The target was a GNAT superfamily N-acetyltransferase from Silvimonas.

Target sequence: MSAQAAFVCLPVSPADLEDLCEIRVQAMQPSLARLGRFDDARARQRFRDQFQPAFTWLISVNDTRAGFYCLIRQDKAFYLQNLYLLPAMSGQGLGSAVLQSILAQADSAGLPVHLEVLIESDAARFYERHGFAKLREDGVDLYYQRAAAVLQP

Starting nanobody, numbered sequentially along the chain: QVQLQESGGGLVQAGGSLRLSCAASERDDSIKYMGWFRQGPGKEREFAAAIRVIFGVTYYADSVKGRFTISRDNDKNTVYLQMNSLKPDDTAVYYCAALRAGYGDNPVDEDDYNYWGQGTQVTVSS

This is the structural model for those sequences.
Amino acid sequence: MSAQAAFVCLPVSPADLEDLCEIRVQAMQPSLARLGRFDDARARQRFRDQFQPAFTWLISVNDTRAGFYCLIRQDKAFYLQNLYLLPAMSGQGLGSAVLQSILAQADSAGLPVHLEVLIESDAARFYERHGFAKLREDGVDLYYQRAAAVLQP
Amino acid sequence: QVQLQESGGGLVQAGGSLRLSCAASERDDSIKYMGWFRQGPGKEREFAAAIRVIFGVTYYADSVKGRFTISRDNDKNTVYLQMNSLKPDDTAVYYCAALRAGYGDNPVDEDDYNYWGQGTQVTVSS
Repeated sequence: MSAQAAFVCLPVSPADLEDLCEIRVQAMQPSLARLGRFDDARARQRFRDQFQPAFTWLISVNDTRAGFYCLIRQDKAFYLQNLYLLPAMSGQGLGSAVLQSILAQADSAGLPVHLEVLIESDAARFYERHGFAKLREDGVDLYYQRAAAVLQP
Repeated sequence: QVQLQESGGGLVQAGGSLRLSCAASERDDSIKYMGWFRQGPGKEREFAAAIRVIFGVTYYADSVKGRFTISRDNDKNTVYLQMNSLKPDDTAVYYCAALRAGYGDNPVDEDDYNYWGQGTQVTVSS
């Protein structure tokens, strides 16, 4: 029996920017140690520049901040810009549960989900297990799509 | 290599609209973002809008959100900036730019862009 975490997704405001930035940095820290390269100031500024509170949701487990994601609704697709969990919340199925909730939203809308990951990222296998397929790459990023459900007449 | 050519600038009264176009001379599949920057009289150049080429995610400076819309025609290698509800403060030279994958990764940061157009003047009269 897997320990499926009960979670809620809460809206954020512009005032949450720095707290979310810190969550992102902490979530990336294990990967940074392995790669030996992280420009902290640049990474923080990129997050601030791209922050869209209207599309960003805080993941909360037992009233404790566990992570966040940014899911942008477009005319013909969703774009999953971020999905980050704090290290203490990793490895317990929470990431899969949150992603499944996102995909259920996309299925209700009849829309695909797009995302990208760094080409040498371990995250590619995670998304592929959830039905994402690689569309292309550009030498830096892998571009993924989880197709909309197709109904046969 | 890739050359960017802006068009559609001109003189318009406050409250009016203009549509800028930026045509790339050739297709370059390594281009990750296309964007618009602007430089008003006596001011530093600043970010206005950008679009992610493959998935169409858009980014806007706060000063233009809700009034400007960036879009792209993949078949024509052309990006557009629809500018509505124009104000005198929008008066600037507008530059089209392209960000190539591996050169940079922040669509808001002009230093991450490696292809630039010549600019087109937009003047908004009161």

All structures were predicted, and every binding outcome was computed from their interfaces rather than measured.

## Candidate 1: R52Y + V108E

The binder's Arg52, in CDR2, formed a salt bridge with target Glu116, while Val108, in CDR3, lay against target Asp49. In predicted binding, the R52Y + V108E variant was severely impaired. No reliable complex emerged. Removing a salt bridge and placing an acid beside Asp49 were both possible causes, but could not be separated.

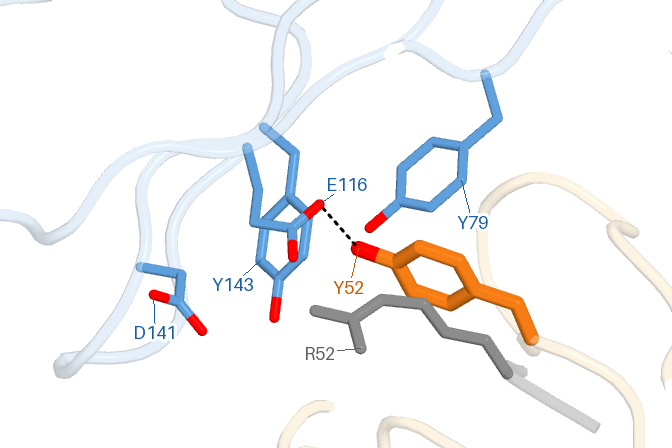
R52Y is shown with target Tyr79, Glu116, Asp141 and Tyr143, with the old side chain gray, the new one orange and target residues blue. Here and below, any dashes link polar atoms that lie close in one sampled model; some don't hold up in repeat predictions, and the text doesn't count them.

## Candidate 2: I54L + V108T

The binder's Ile54, in CDR2, rested on target Arg136 and Tyr143, and Val108 on target Asp49. Carrying I54L + V108T, the binder was predicted to bind far worse than the parent sequence, still the starting design. It could not be placed with confidence. Both substitutions roughly preserved size, so branching at 54 or polarity at 108 may have mattered.

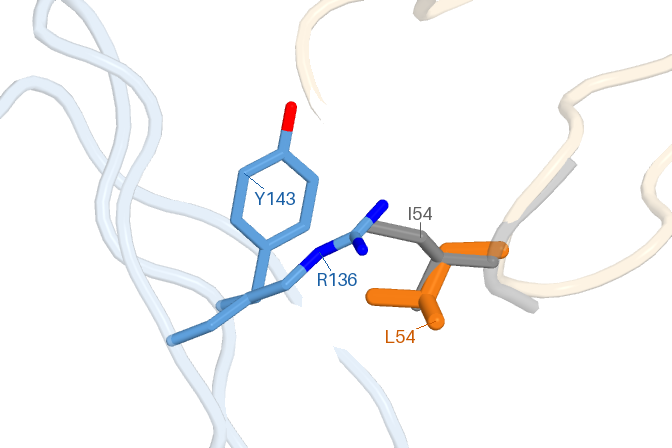
I54L is shown with target Arg136 and Tyr143.

## Candidate 3: T58S

The binder's Thr58, in CDR2, only grazed target Gln52. With T58S in place, predicted binding was about the same, and the parent was kept. Serine remained equally peripheral, suggesting that the missing methyl group had contributed little.

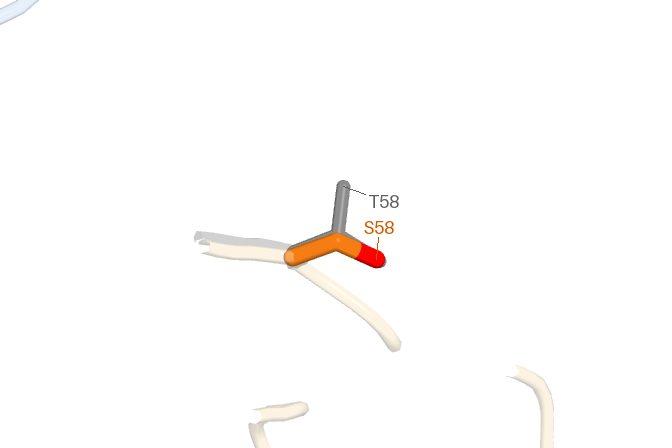
T58S is shown with no target residue close enough to be drawn.

## Candidate 4: F55R + D105R

The binder's Phe55, in CDR2, nestled against target Tyr79, His114, Leu135 and Tyr143, with a backbone hydrogen bond to Gln74. Its Asp105, in CDR3, paired with target Arg42 and Arg46. Following F55R + D105R, the binder was expected to bind more weakly.

Arg55 gained a hydrogen bond to target His114 and a salt bridge to Glu116, but left Leu135 and Tyr143, while Arg105 made only glancing contacts. The binder's Lys32 lost its own bridge to Glu116, and Gly56 and Tyr59 lost hydrogen bonds. The new polar contacts apparently could not offset lost aromatic packing, the charge reversal at 105, or both.

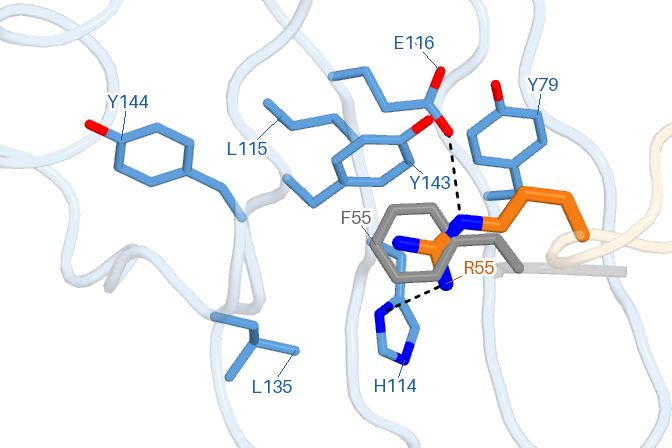
F55R is shown with target residues including Tyr79, His114, Glu116, Leu135 and Tyr143.

## Candidate 5: V57F + V108K

The binder's Val57, in CDR2, touched target Tyr79, and Val108 touched target Asp49. The V57F + V108K variant lost a great deal of predicted affinity and gave no dependable binding mode. Lysine should have suited the charge of Asp49, so crowding by the ring at 57 was a plausible, though untested, explanation.

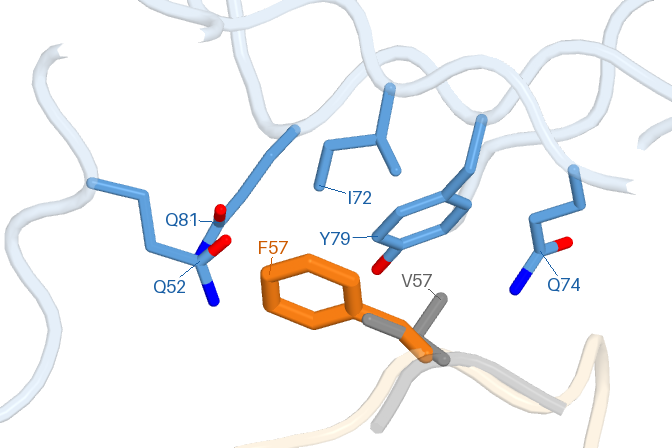
V57F is shown with target Gln52, Ile72, Gln74, Tyr79 and Gln81.

## Candidate 6: V57Q + N106R + V108R

This candidate replaced the same valines, beside target Tyr79 and Asp49, together with Asn106 in CDR3, which lay on target Arg46 and hydrogen-bonded to Asp49. In modelled binding, the V57Q + N106R + V108R variant was essentially unchanged, and it was not adopted.

The binder's Gln57 stayed on Tyr79 and Arg108 formed a salt bridge with Asp49, but Arg106 approached the like charge of target Arg42. Hydrogen bonds from binder Gly56 and Tyr59 also disappeared. Gains and losses may have cancelled.

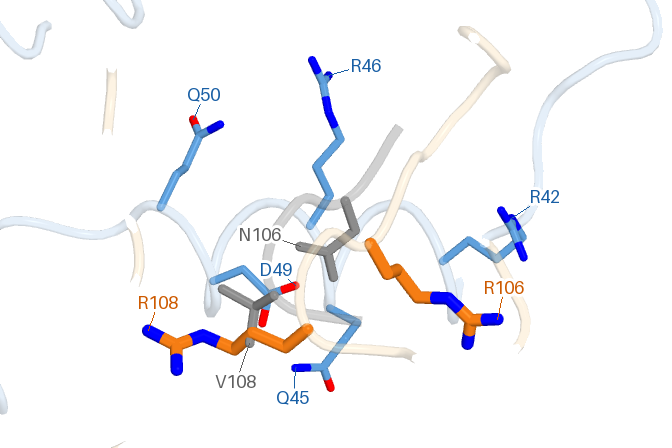
N106R and V108R are shown with target Arg42, Gln45, Arg46, Asp49 and Gln50.

## Candidate 7: P107F

The binder's Pro107, in CDR3, scarcely reached target Gln50. Carrying P107F, the binder was improved in predicted binding, and this became the parent sequence.

The phenyl ring settled on Gln50, probably covering helix surface that proline had left exposed. The surroundings adjusted too: binder Tyr103 reached target Leu118, Tyr59 moved from target Gln50 to Gln52, and Asp105 lost its bridge to target Arg42.

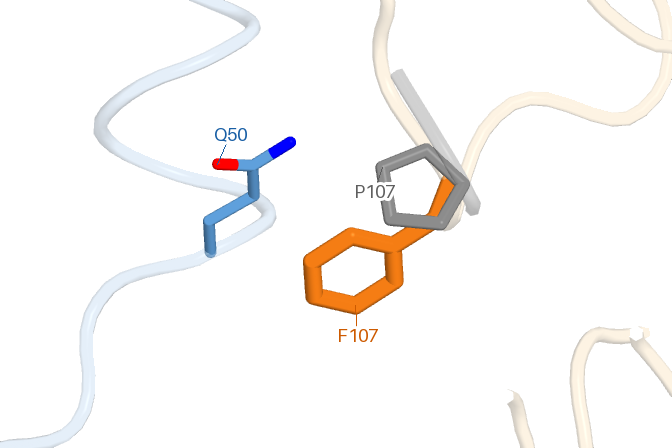
P107F is shown with target Gln50.

## Candidate 8: A101S + F107M + D112E

In the binder's CDR3, Ala101 touched target Val140, Phe107 lay on Gln50, and Asp112 paired with Arg42. With A101S + F107M + D112E in place, the binder was predicted to bind much as before, and the parent stood.

Ser101 hydrogen-bonded to target Asp138, while Met107 and Glu112 preserved their predecessors' contacts. Position 107 therefore seemed to need a sizeable hydrophobic group, though not necessarily a ring.

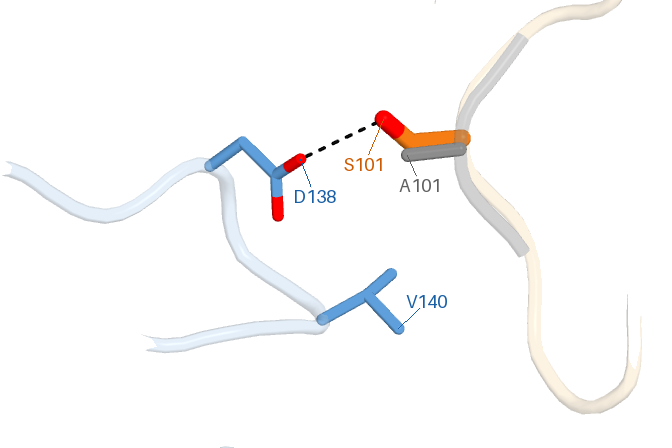
A101S is shown with target Asp138 and Val140.

## Candidate 9: D105T

In the current parent, binder Asp105 only brushed target Arg42, Arg46 and Gln50. Following D105T, the binder was expected to bind about as strongly as before, and the substitution was set aside. Threonine likewise skirted the arginines, suggesting that the charge here had become dispensable.

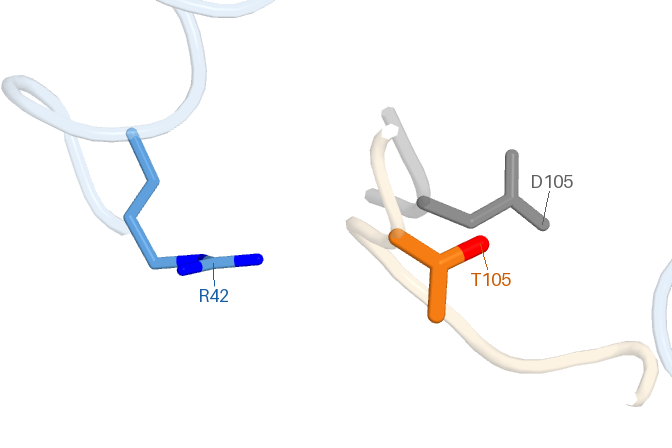
D105T is shown with target Arg42.

## Candidate 10: R52K + V57L

The binder's Arg52 bridged to target Glu116 and hydrogen-bonded to Tyr143, while Val57 rested on target Tyr79. The R52K + V57L variant kept roughly the parent's predicted affinity and did not replace it.

Lys52 retained the salt bridge and hydrogen-bonded to target Tyr79 instead. Leu57 extended to target Ile72 and Gln74. Both apparently preserved the essential chemistry, and the wider contact brought no evident net benefit.

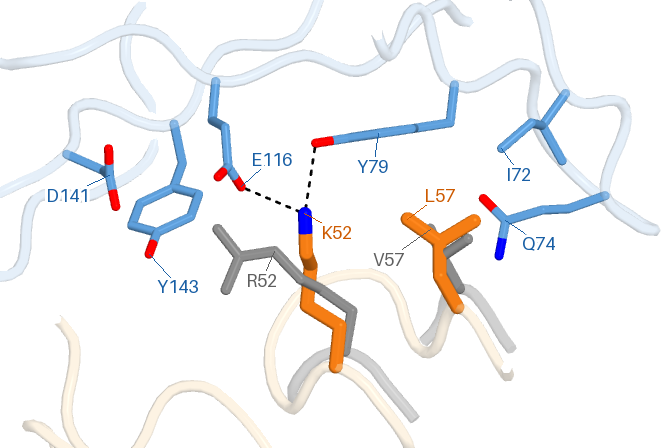
R52K and V57L are shown with target Ile72, Gln74, Tyr79, Glu116, Asp141 and Tyr143.

## Candidate 11: D105T + N106D + V108A

The binder's Asp105 lay loosely near the target arginines. Its Asn106 rested on target Arg46 and hydrogen-bonded to Asp49 and Gln50, while Val108 touched Asp49. Predicted binding improved in the D105T + N106D + V108A variant, which became the parent sequence.

Thr105 stayed marginal, Ala108 still touched Asp49, and Asp106 lay against both Arg46 and the like-charged Asp49. Because D105T alone had been neutral, the gain probably involved the other substitutions. An acid near Arg46 or a smaller residue at 108 may have fitted the helix better, although the contacts showed no clear advantage.

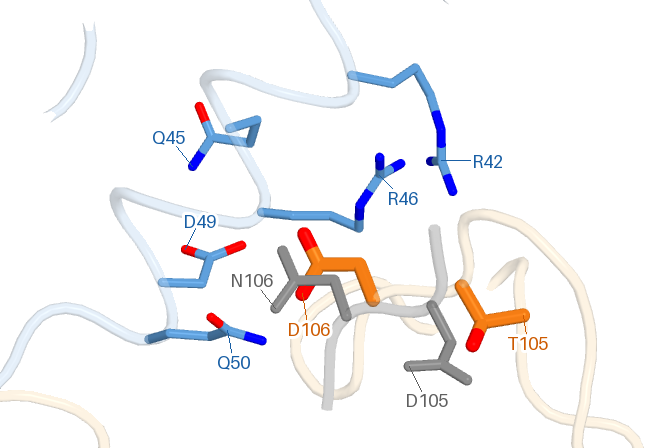
N106D and D105T are shown with target Arg42, Gln45, Arg46, Asp49 and Gln50.

## Candidate 12: I54A + Y59H + A108Y

The binder's Ile54 contacted target Arg136 and Tyr143, and Ala108 contacted Asp49. Its Tyr59, in CDR2, lay on target Gln50 and hydrogen-bonded to Gln81. Carrying I54A + Y59H + A108Y, the binder was greatly impaired in predicted binding relative to the parent.

Ala54 no longer reached Arg136, His59 lost the bond to Gln81, and Tyr108 remained against Asp49. Shortening the CDR2 side chains plausibly loosened the grip on the target's strands, though the ring at 108 could also have contributed.

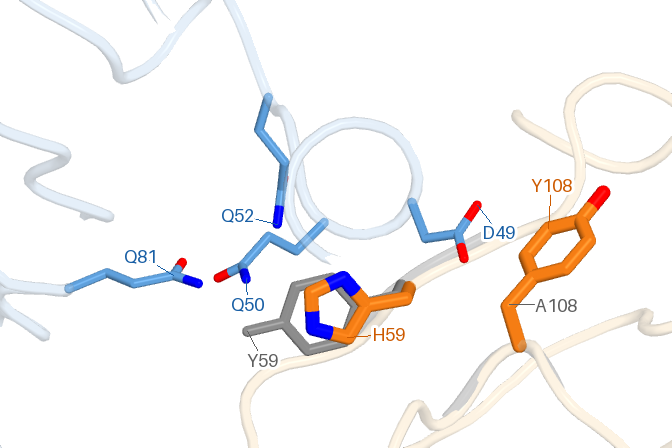
Y59H and A108Y are shown with target Asp49, Gln50, Gln52 and Gln81.

## Candidate 13: D106Y

The binder's Asp106 sat against target Arg46 and Asp49. With D106Y in place, the binder was predicted to bind far worse.

Tyrosine kept both neighbours, reached target Arg42 and hydrogen-bonded to Asp49, so the contacts did not explain the decline. A rigid ring may have suited this charged surface poorly, whereas asparagine and flexible arginine had been accommodated.

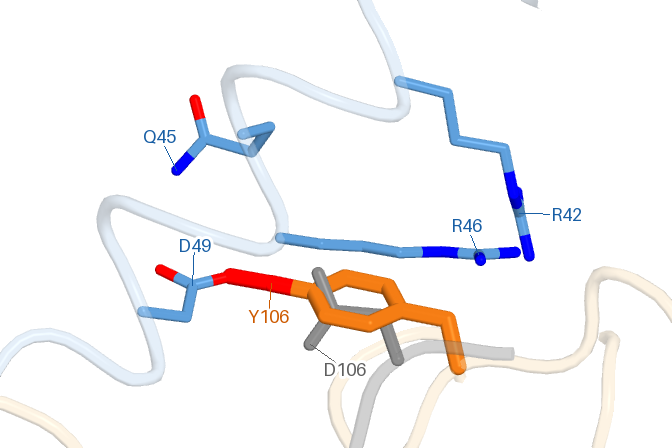
D106Y is shown with target Arg42, Gln45, Arg46 and Asp49.

## Candidate 14: R52L + T58P

The binder's Arg52 paired with target Glu116 and now hydrogen-bonded to Tyr79, while Thr58 made slight contact with target Gln52. Following R52L + T58P, the binder was expected to bind more strongly, and both substitutions entered the parent sequence.

Leu52 lay against Tyr79, and Pro58 remained peripheral. The binder's Lys32, in CDR1, gained a salt bridge to Glu116, and Tyr103 a hydrogen bond to target Glu120. Leucine may have supplied nonpolar packing while Lys32 satisfied the acid, or proline may have stiffened CDR2. Either way, a positive charge at 52 was not essential.

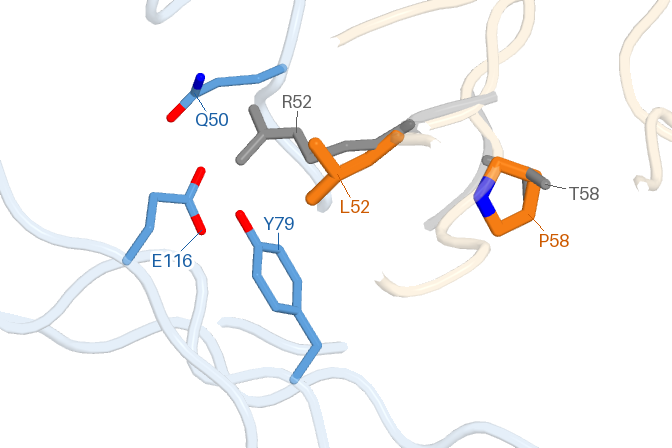
R52L and T58P are shown with target Gln50, Tyr79 and Glu116.

## Candidate 15: Y103W + D106Y + D112W

The binder's Tyr103, in CDR3, touched target Arg37, Leu118 and Val140 and hydrogen-bonded to Glu120. Its Asp106 lay on target Arg46 and Asp49, and Asp112 paired with Arg42. The Y103W + D106Y + D112W variant lost predicted affinity.

Trp103 retained only Arg37, Trp112 made no lasting contact, and Tyr106 again hydrogen-bonded to Asp49. Binder Gly104 also lost its backbone bond to Arg42. The larger rings may have unsettled CDR3, but D106Y had been damaging alone, leaving the tryptophans' share uncertain.

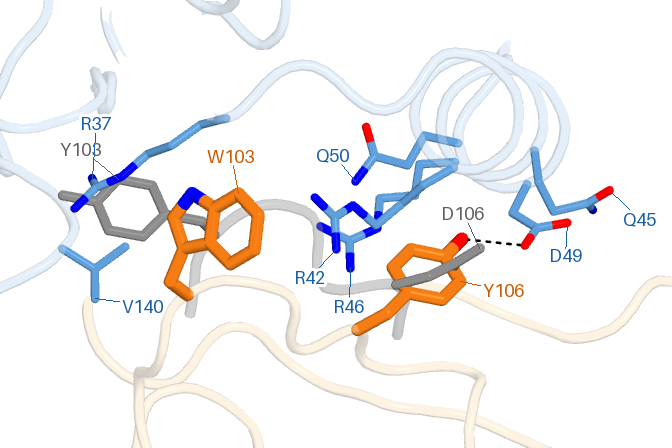
Y103W and D106Y are shown with target residues including Arg37, Arg42, Arg46, Asp49 and Val140.

## Candidate 16: G104R

The binder's Gly104, in CDR3, hydrogen-bonded through its backbone to target Arg42. Predicted binding was about unchanged in the G104R variant, and the parent was retained.

Arginine kept that bond and added a salt bridge to target Asp39, but binder Tyr103 lost contact with target Arg37. The gain may have been offset by this loss.

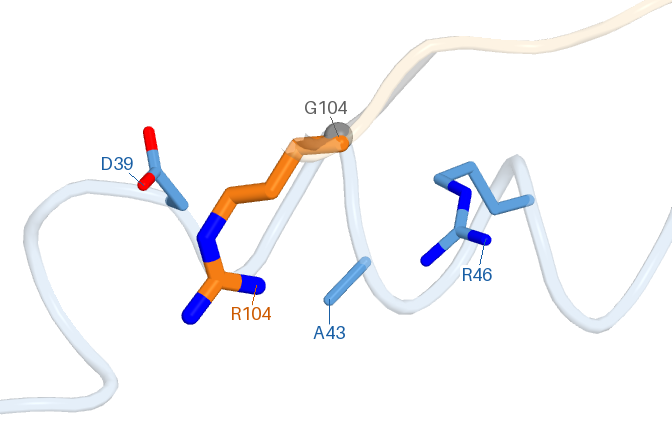
G104R is shown with target Asp39, Ala43 and Arg46.

## The final design

The best design was candidate 14, which combined R52L + T58P + D105T + N106D + P107F + V108A. It had a confidently modelled interface and was predicted to bind far better than the starting nanobody.

Final sequence: QVQLQESGGGLVQAGGSLRLSCAASERDDSIKYMGWFRQGPGKEREFAAAILVIFGVPYYADSVKGRFTISRDNDKNTVYLQMNSLKPDDTAVYYCAALRAGYGTDFADEDDYNYWGQGTQVTVSS

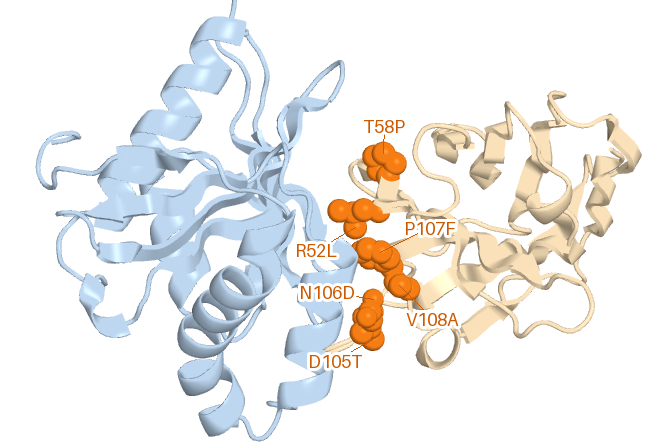
The final complex is shown with the target pale blue, the binder pale orange and side chains that differ from the start as orange spheres.

On the target's strands, the predictions favored a largely hydrophobic CDR2: binder Phe55 against target Tyr79, His114, Leu135 and Tyr143, Ile54 against Arg136 and Tyr143, and Leu52 with a non-aromatic residue at 57 against Tyr79. Polar contacts framed this patch, with binder Tyr59 reaching target Gln81 and Lys32 pairing with Glu116 and Asp141.

On the target's helix, they favored a sizeable hydrophobic residue at binder position 107 over Gln50, Asp106 with Ala108 beside Arg46 and Asp49, and an acid at 112 facing Arg42. Binder Tyr103 suited the patch around target Leu118, Glu120 and Val140, while positions 58, 104 and 105 tolerated some change.

The clearest substitution to avoid was tyrosine at binder position 106. Replacing Ile54, Phe55, Tyr59 or Tyr103, or introducing rings at 52, 57, 108 or 112, was also disfavored, though only ever in combination with other substitutions. Additional salt bridges did not by themselves ensure better predicted binding.